Mutating a nanobody against a bacterial HI0074 family protein

The target was a bacterial nucleotidyltransferase substrate binding protein of the HI0074 family: MEDNLTRCRQRFTNYEKSLGHLKTTVEKEDLNDIEKAGLIQFFEVTFELSWKVMKDFLTAEGYEVKSPRDSIKTAFEYGLIENGTLWLEALEKRNLASHTYDDKILDELEELIIHTYYPILDDLKEVLKKKL

The starting binder was a nanobody of 120 residues: QVQLQESGGGLVQAGGSLRLSCAASGSVSRFFEVGWYRQAPGKEREQVAGIYRNGLTAYADSVKGRFTISRDNDTVYLQMNSLKPEDTAVYYCAAREMTPDGPGTFTTYWGQGTQVTVSS

This is the structural model for those sequences.
Amino acid sequence: MEDNLTRCRQRFTNYEKSLGHLKTTVEKEDLNDIEKAGLIQFFEVTFELSWKVMKDFLTAEGYEVKSPRDSIKTAFEYGLIENGTLWLEALEKRNLASHTYDDKILDELEELIIHTYYPILDDLKEVLKKKL
Amino acid sequence: QVQLQESGGGLVQAGGSLRLSCAASGSVSRFFEVGWYRQAPGKEREQVAGIYRNGLTAYADSVKGRFTISRDNDTVYLQMNSLKPEDTAVYYCAAREMTPDGPGTFTTYWGQGTQVTVSS
């Protein structure tokens, strides 16, 4: 239990750092194509860390969670996140980004990251900061 | 500990093609990003192309449509078509890897560069 919490705190530190890189990119005006690709990659890394941190936290609290989807659902039930449906949408978009080269799809994802997904990732950071 | 070796540079006439290679001392799939950069005399180094772990590629406007980045197991390529004299530069490959402490920080490895000269 305490070893799980130590791993959770270490992953939370990495989550904060990755979220910081994402924030810097989100705040930049008029991204070029290389910067847009970077934004998407920082989102993928930050999102992966988000569910792993939630998994570690919930495991330390006695829950059995094995997958990203399971971690998100249990995190919602526990109260770590408020919009489970939006988090599951973000998971699907993150998985989709691994397979797309369509500029329109990538432009849509960029807008979602900036205006929707970055804010929910930042909210999770604030919740976890108080609990860890 | 990661070594990158560029090759495939040389002298080519305008309108010609070159294919640059960046051989890594391991699998390139471990890198968050592998990119190609170039530096012309008296100018700052600029990124011209990148390929990410998930296969996403991106290009600078100055080379879009002419250059193509790709990869296989241990090598990243830059196919350069329709070359112009302004493409003359030393081309560097760079790879970014997450540090052992986690994905929040990166280590960047650079190759030594390969000269591309485009004459008219």

The site was mostly helical. It offered nonpolar target side chains such as Ile34, Ala37, Phe42, Val45 and Leu49, among polar and charged ones such as Asn14, Lys17, His21, Gln41, Glu44 and Glu48. Residues are numbered sequentially along each chain, not by an antibody scheme. All structures and binding outcomes here were computed rather than measured.

Each variant was made from the current lead, initially the starting nanobody. The first changed Leu56 to Ile in CDR2, the second of the binder's three recognition loops. Leu56 had no assignable contacts, because the starting design could not be placed reliably on the target. Predicted binding was probably indistinguishable from the lead's, so Leu56 stayed. Moving the branch point of this side chain left the placement unresolved.

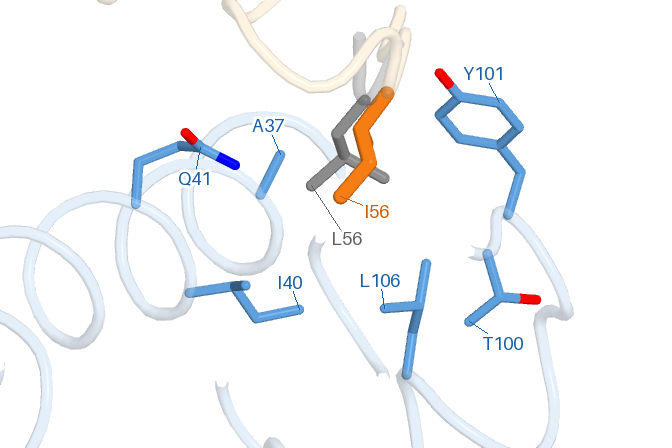
Binder Leu56 to Ile, with the old side chain gray, the new one orange, and target residues including Ala37, Ile40 and Leu106 blue. Each close-up shows one of several predicted models, with close polar atoms joined by dashes; the text counts only contacts that most of the models share.

Next came Ala58 to Ile, also in CDR2 and also without known contacts. For this variant, the predicted strength of binding shrank, and it was dropped. It had no dependable placement either, so contacts could not explain the loss.

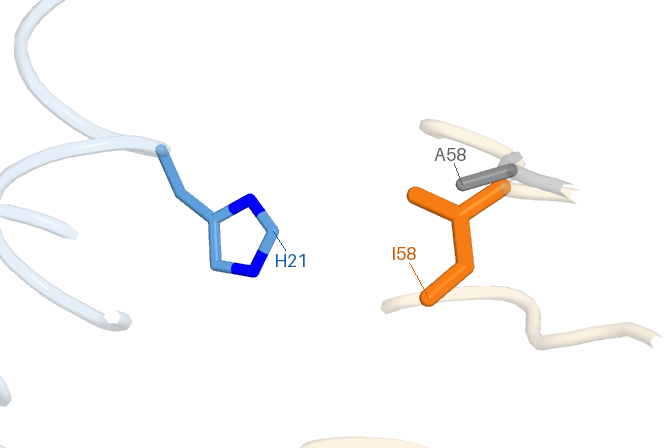
Binder Ala58 to Ile with target His21, the old binder laid onto the new pose.

The same Ala58 was then changed to Gly. Against the target, this made for a better predicted binder, which became the current lead. The nanobody now took up a defined position, with Gly58 just grazing the target's Asp33 and Ile34. Such faint contact suggests that the benefit came from making room or freeing the backbone, as glycine has no side chain.

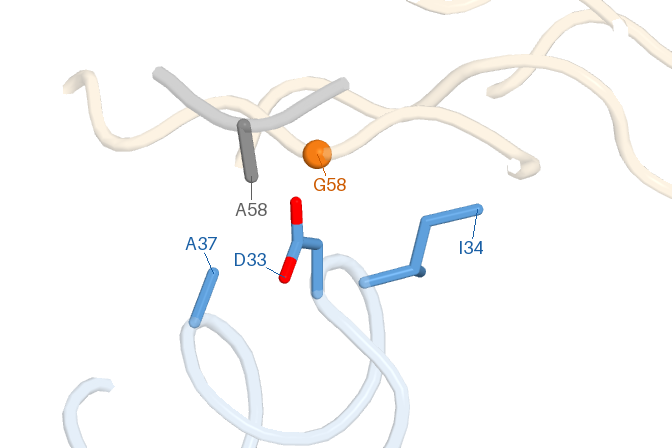
Binder Ala58 to Gly with target Asp33, Ile34 and Ala37.

In the binder's CDR3, Gly104 to Phe replaced a residue that made a backbone hydrogen bond to the target's His21. Predicted binding improved greatly, and the mutation was carried forward. Phe104 lay against the target's Asn14, Lys17, Ser18 and His21. Nearby, binder Pro100 gained contact with target Leu49, and binder Gly102 a backbone hydrogen bond to Asn14. Even polar residues offer surfaces for a ring to rest on, such as lysine's carbon chain, and covering them probably helped seat the loop.

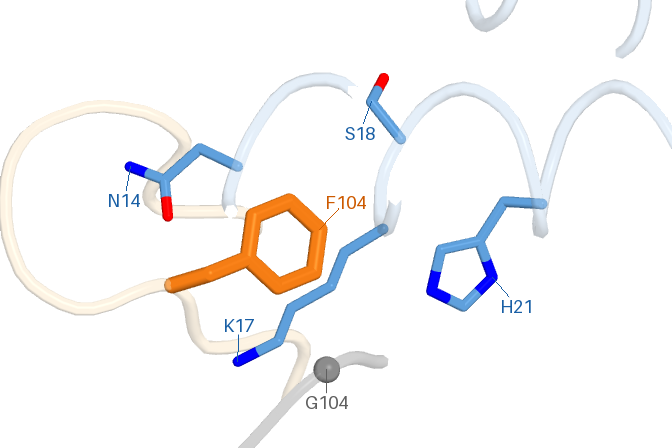
Binder Gly104 to Phe with target Asn14, Lys17, Ser18 and His21, the old binder laid onto the new pose.

Phe104 to Leu then exchanged that ring, which spanned target Asn14 to His21, for a branched side chain. The modelled complex appeared far less stable than the current lead, so Phe104 stayed. Leucine still touched Asn14, Lys17 and Ser18, with backbone hydrogen bonds to the first two, but missed His21. Binder Met98 and Pro100 also came away from target Phe42 and Leu49, respectively. Being hydrophobic was apparently not enough without the ring's reach.

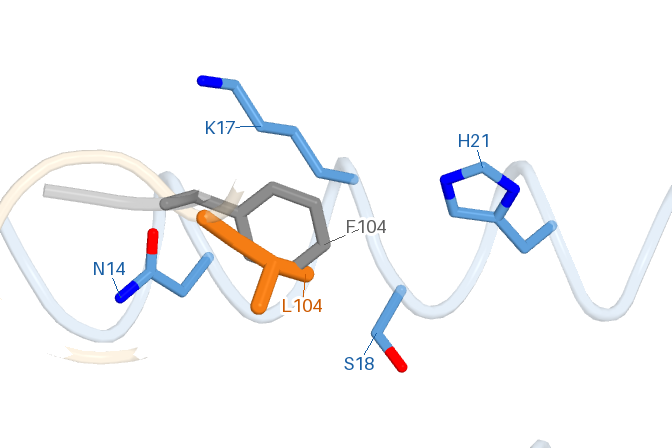
Binder Phe104 to Leu with target Asn14, Lys17, Ser18 and His21.

Back in CDR2, Gly55, which only brushed the target's Tyr101, was changed to Ser. What followed for predicted binding was severe impairment, and glycine was kept. Serine's own contact was just as faint. Some contacts formed elsewhere, but binder Phe32 lost target Val45, binder Met98 lost target Phe42, and binder Arg53 lost its backbone hydrogen bond to target Gln41. Glycine may have allowed a loop shape that serine could not easily adopt.

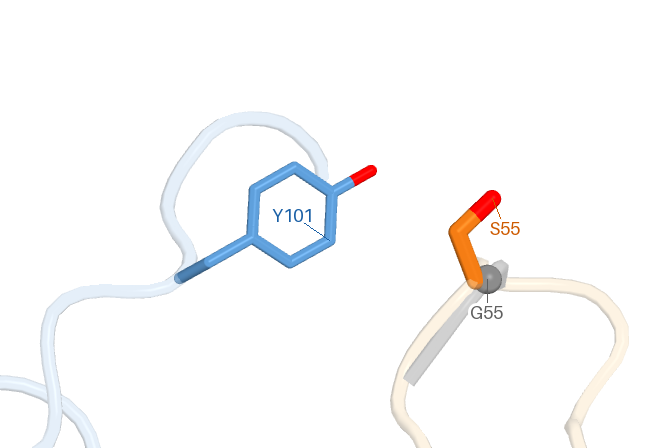
Binder Gly55 to Ser with target Tyr101.

Pro100 to Tyr altered a CDR3 residue that rested on the target's Val45 and Leu49 and made a backbone hydrogen bond to Asn14. This variant was predicted to bind more tightly and became the current lead. Tyr100 kept those interactions, added packing against target Asn14 and Glu48, and hydrogen bonded to Glu48. Binder Phe104 also gained a backbone hydrogen bond to Asn14. Tyrosine likely suited this spot because its ring could cover the nonpolar patch while its hydroxyl met the neighboring acid.

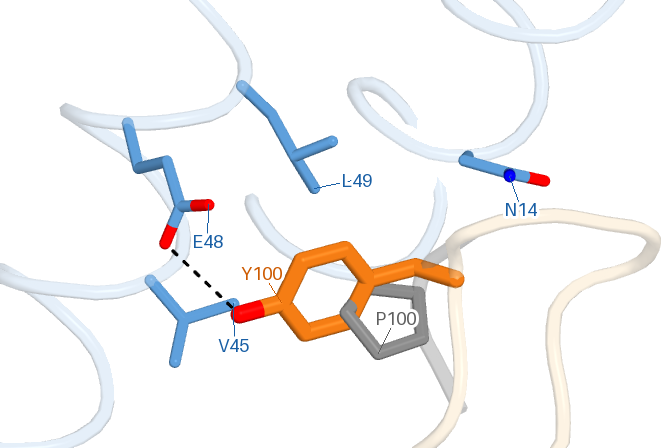
Binder Pro100 to Tyr with target Asn14, Val45, Glu48 and Leu49.

On this new background, binder Phe104, still lying along target Asn14, Lys17, Ser18 and His21, was changed to Leu. The predicted strength of binding fell sharply, and the lead stood. The His21 contact vanished again, as did the packing of binder Phe32, Met98 and Tyr100 against target Val45, Phe42 and Glu48, respectively. Tyr100 evidently could not make up for the missing ring.

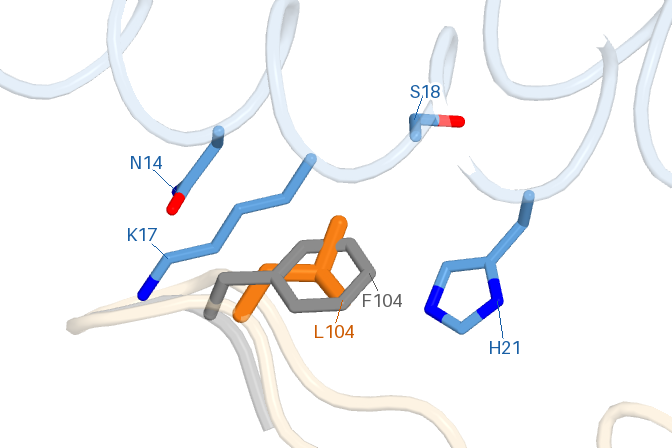
Binder Phe104 to Leu with target Asn14, Lys17, Ser18 and His21.

Asn54 to Asp put a charge on a CDR2 residue that touched and hydrogen bonded to the target's Gln41 and Glu44. It made for an essentially unchanged binder in the prediction and was not adopted. Asp54 kept the packing and the backbone bond to Gln41, but lost the bond to Glu44 and sat close to that like charge. The retained contacts may have mattered more than the lost bond.

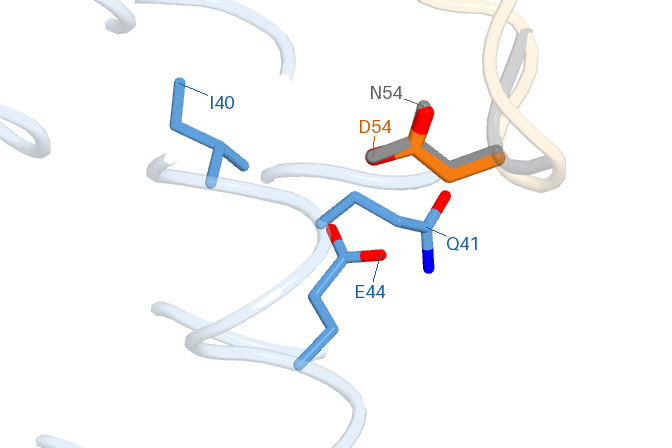
Binder Asn54 to Asp with target Ile40, Gln41 and Glu44.

Phe104 to Thr placed a small polar side chain where the binder's ring met the target helix from Asn14 to His21. Predicted binding deteriorated greatly, and the variant was discarded. Thr104 held no lasting contact, and binder Leu56, Met98 and Tyr100 lost target Leu106, Phe42 and Val45, respectively. Losses as distant as CDR2 suggest that the ring steadied the whole interface.

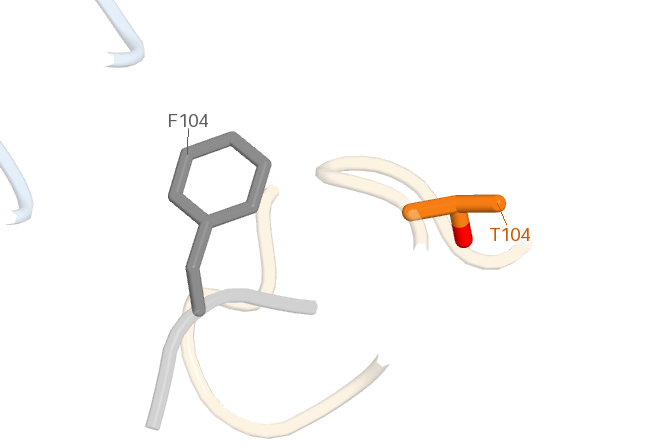
Binder Phe104 to Thr, the old binder laid onto the new pose, with no target residue drawn.

In CDR1, Phe32 to Val changed a residue nestled against the target's Gln41, Phe42 and Val45. Carrying it, the modelled complex appeared much less stable, so Phe32 remained. Valine reached only Gln41. Binder Arg53 and Asn54 each lost an interaction with Gln41, although Asn54 found a backbone hydrogen bond to target Tyr101. The shorter side chain probably left the nonpolar Phe42 and Val45 poorly covered.

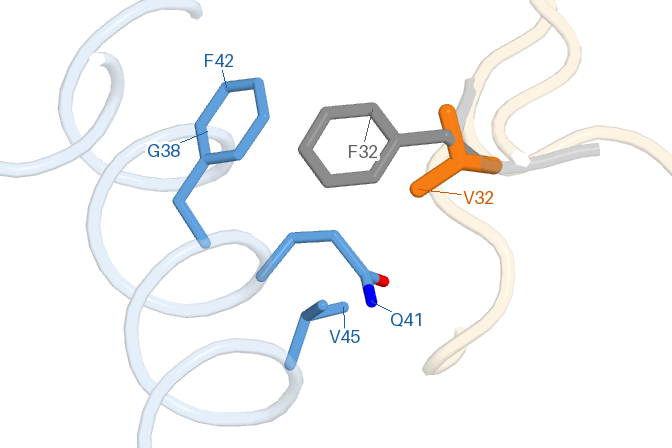
Binder Phe32 to Val with target Gly38, Gln41, Phe42 and Val45.

The binder was next changed by Tyr100 to Ser, at the position contacting target Asn14, Val45, Glu48 and Leu49. A large loss of predicted binding followed, and tyrosine was retained. Ser100 made no persistent contact, and despite some new packing elsewhere, binder Arg53 and Gly102 lost their backbone hydrogen bonds to the target. A hydroxyl seemed of little use without a ring to position it and cover the surface.

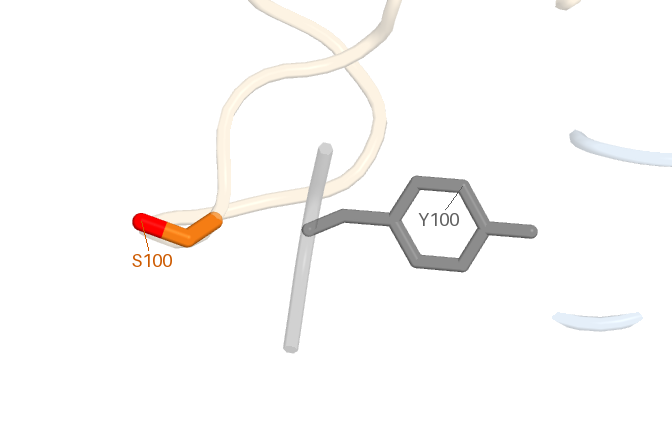
Binder Tyr100 to Ser, the old binder laid onto the new pose, with no target residue drawn.

Gly58 to Trp introduced a large aromatic group where the binder skimmed target Asp33 and Ile34. Binding was predicted to be far looser than the current lead's, and Gly58 stayed. The nanobody could no longer be placed with confidence. Together with the alanine and isoleucine results, this pointed to a position with little room for a side chain.

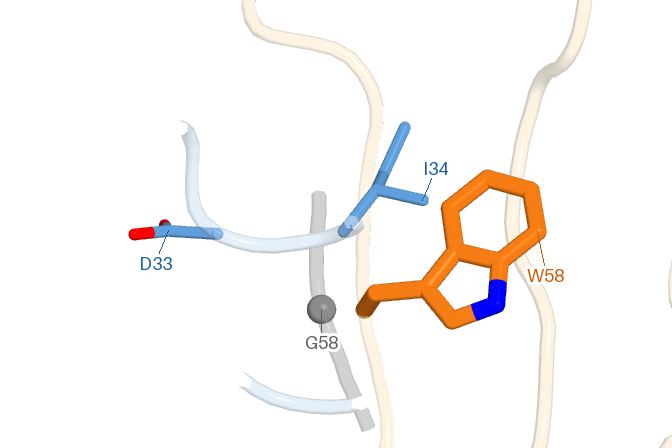
Binder Gly58 to Trp with target Asp33 and Ile34.

Tyr52 to Gln changed a CDR2 residue that lay over the target's Ala37, Gly38 and Gln41 and hydrogen bonded to the backbone of Ile34. The predicted strength of binding dropped steeply, and the mutation was left behind. Gln52 touched Ala37 and Gln41 and hydrogen bonded to the latter, but lost Gly38 and Ile34, while binder Asn54 lost its hold on Gln41. Small residues like Ala37 and Gly38 leave a shallow stretch on a helix, which a flat ring probably filled better.

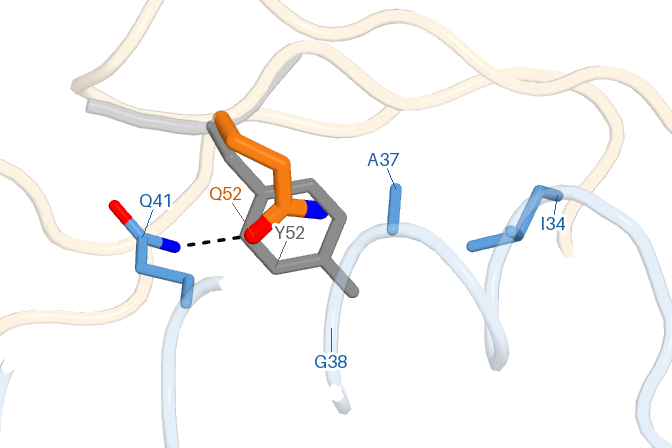
Binder Tyr52 to Gln with target Ile34, Ala37, Gly38 and Gln41.

Tyr52 to Pro replaced the same side chain, with its contacts from target Ile34 to Gln41. This made for a far worse predicted binder, and the lead was unchanged. Proline touched only Ala37, and binder Asn54 lost its hydrogen bonds to target Gln41 and Glu44. Both replacements disturbed Asn54, so tyrosine may also have held its neighbors in place.

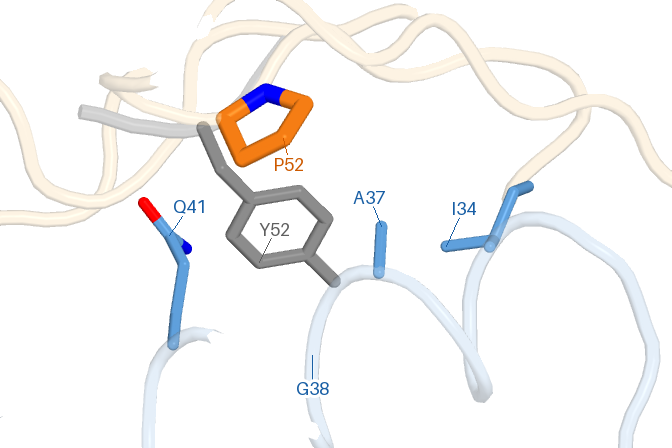
Binder Tyr52 to Pro with target Ile34, Ala37, Gly38 and Gln41.

Gly102 to Asn added a side chain to a CDR3 residue with a backbone hydrogen bond to target Asn14. Predicted binding deteriorated sharply, so glycine stayed. Asn102 lost that bond and made only glancing contact with Asn14. The loop may have needed glycine's flexibility to bring its backbone close.

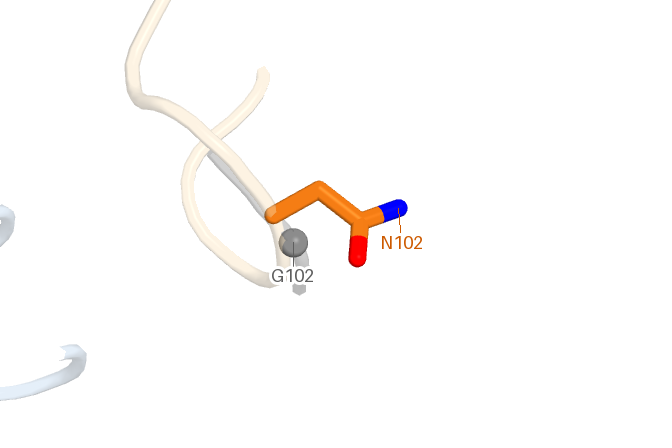
Binder Gly102 to Asn, with no target residue drawn.

The binder's Phe106, which sat against target His21 and Phe42, was changed to Leu. The modelled complex appeared less stable than the current lead, and the variant was set aside. Leucine kept Phe42 but not His21. Binder Asn54 gained a hydrogen bond to target Gln41, while binder Phe32 lost target Val45. The ring was probably better at bridging the two target residues.

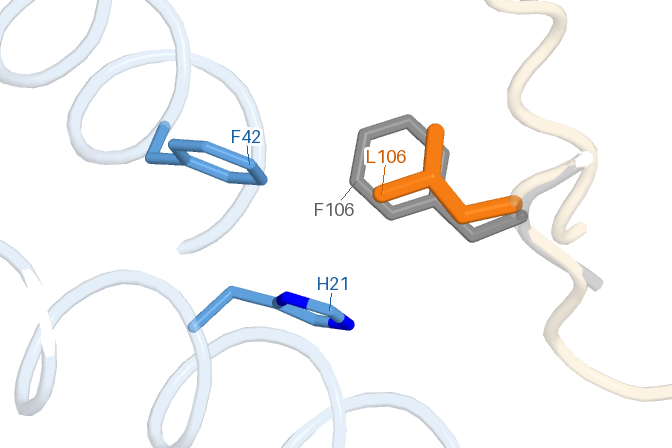
Binder Phe106 to Leu with target His21 and Phe42.

Gly102 to Gln revisited the binder position with the backbone bond to target Asn14. What followed was weaker predicted binding, and the lead stood. Gln102 gave up that bond and leaned on target Gln10, while binder Met98 and Tyr100 lost packing against target Val45 and Glu48, respectively. The new contact may explain why glutamine cost less than asparagine.

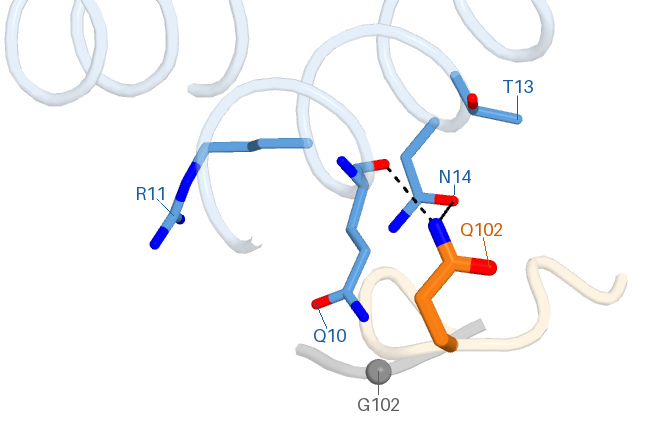
Binder Gly102 to Gln with target Gln10, Arg11, Thr13 and Asn14.

The best design overall carried Ala58 to Gly, Gly104 to Phe and Pro100 to Tyr, and was predicted to bind far better than the start, through a confidently modelled interface: QVQLQESGGGLVQAGGSLRLSCAASGSVSRFFEVGWYRQAPGKEREQVAGIYRNGLTGYADSVKGRFTISRDNDTVYLQMNSLKPEDTAVYYCAAREMTYDGPFTFTTYWGQGTQVTVSS

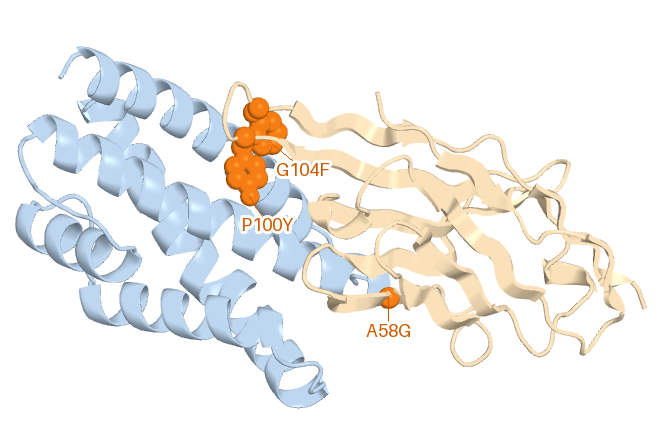
The whole final complex, with the target pale blue, the binder pale orange and the side chains that differ from the start as orange spheres.

For this target, the predictions favored aromatic side chains on all three binder loops. Phe104 covered the target helix from Asn14 to His21, and Tyr100 covered target Val45 and Leu49 while bonding to Glu48. Phe32 met target Gln41, Phe42 and Val45, Tyr52 lay over target Ala37 and Gly38, and Phe106 bridged target His21 and Phe42. Binder Leu56 and Met98 added nonpolar packing, and framework Gln47 and Lys64 supplied a contact with target Ile34 and a salt bridge to target Asp33, though the last three binder positions were never varied.

The predictions also favored glycine at binder positions 55, 58 and 102, probably for clearance or loop shape, while position 54 accepted either Asn or Asp. They argued against adding side chains at those glycines, and against trading the interface rings for smaller residues, even hydrophobic ones.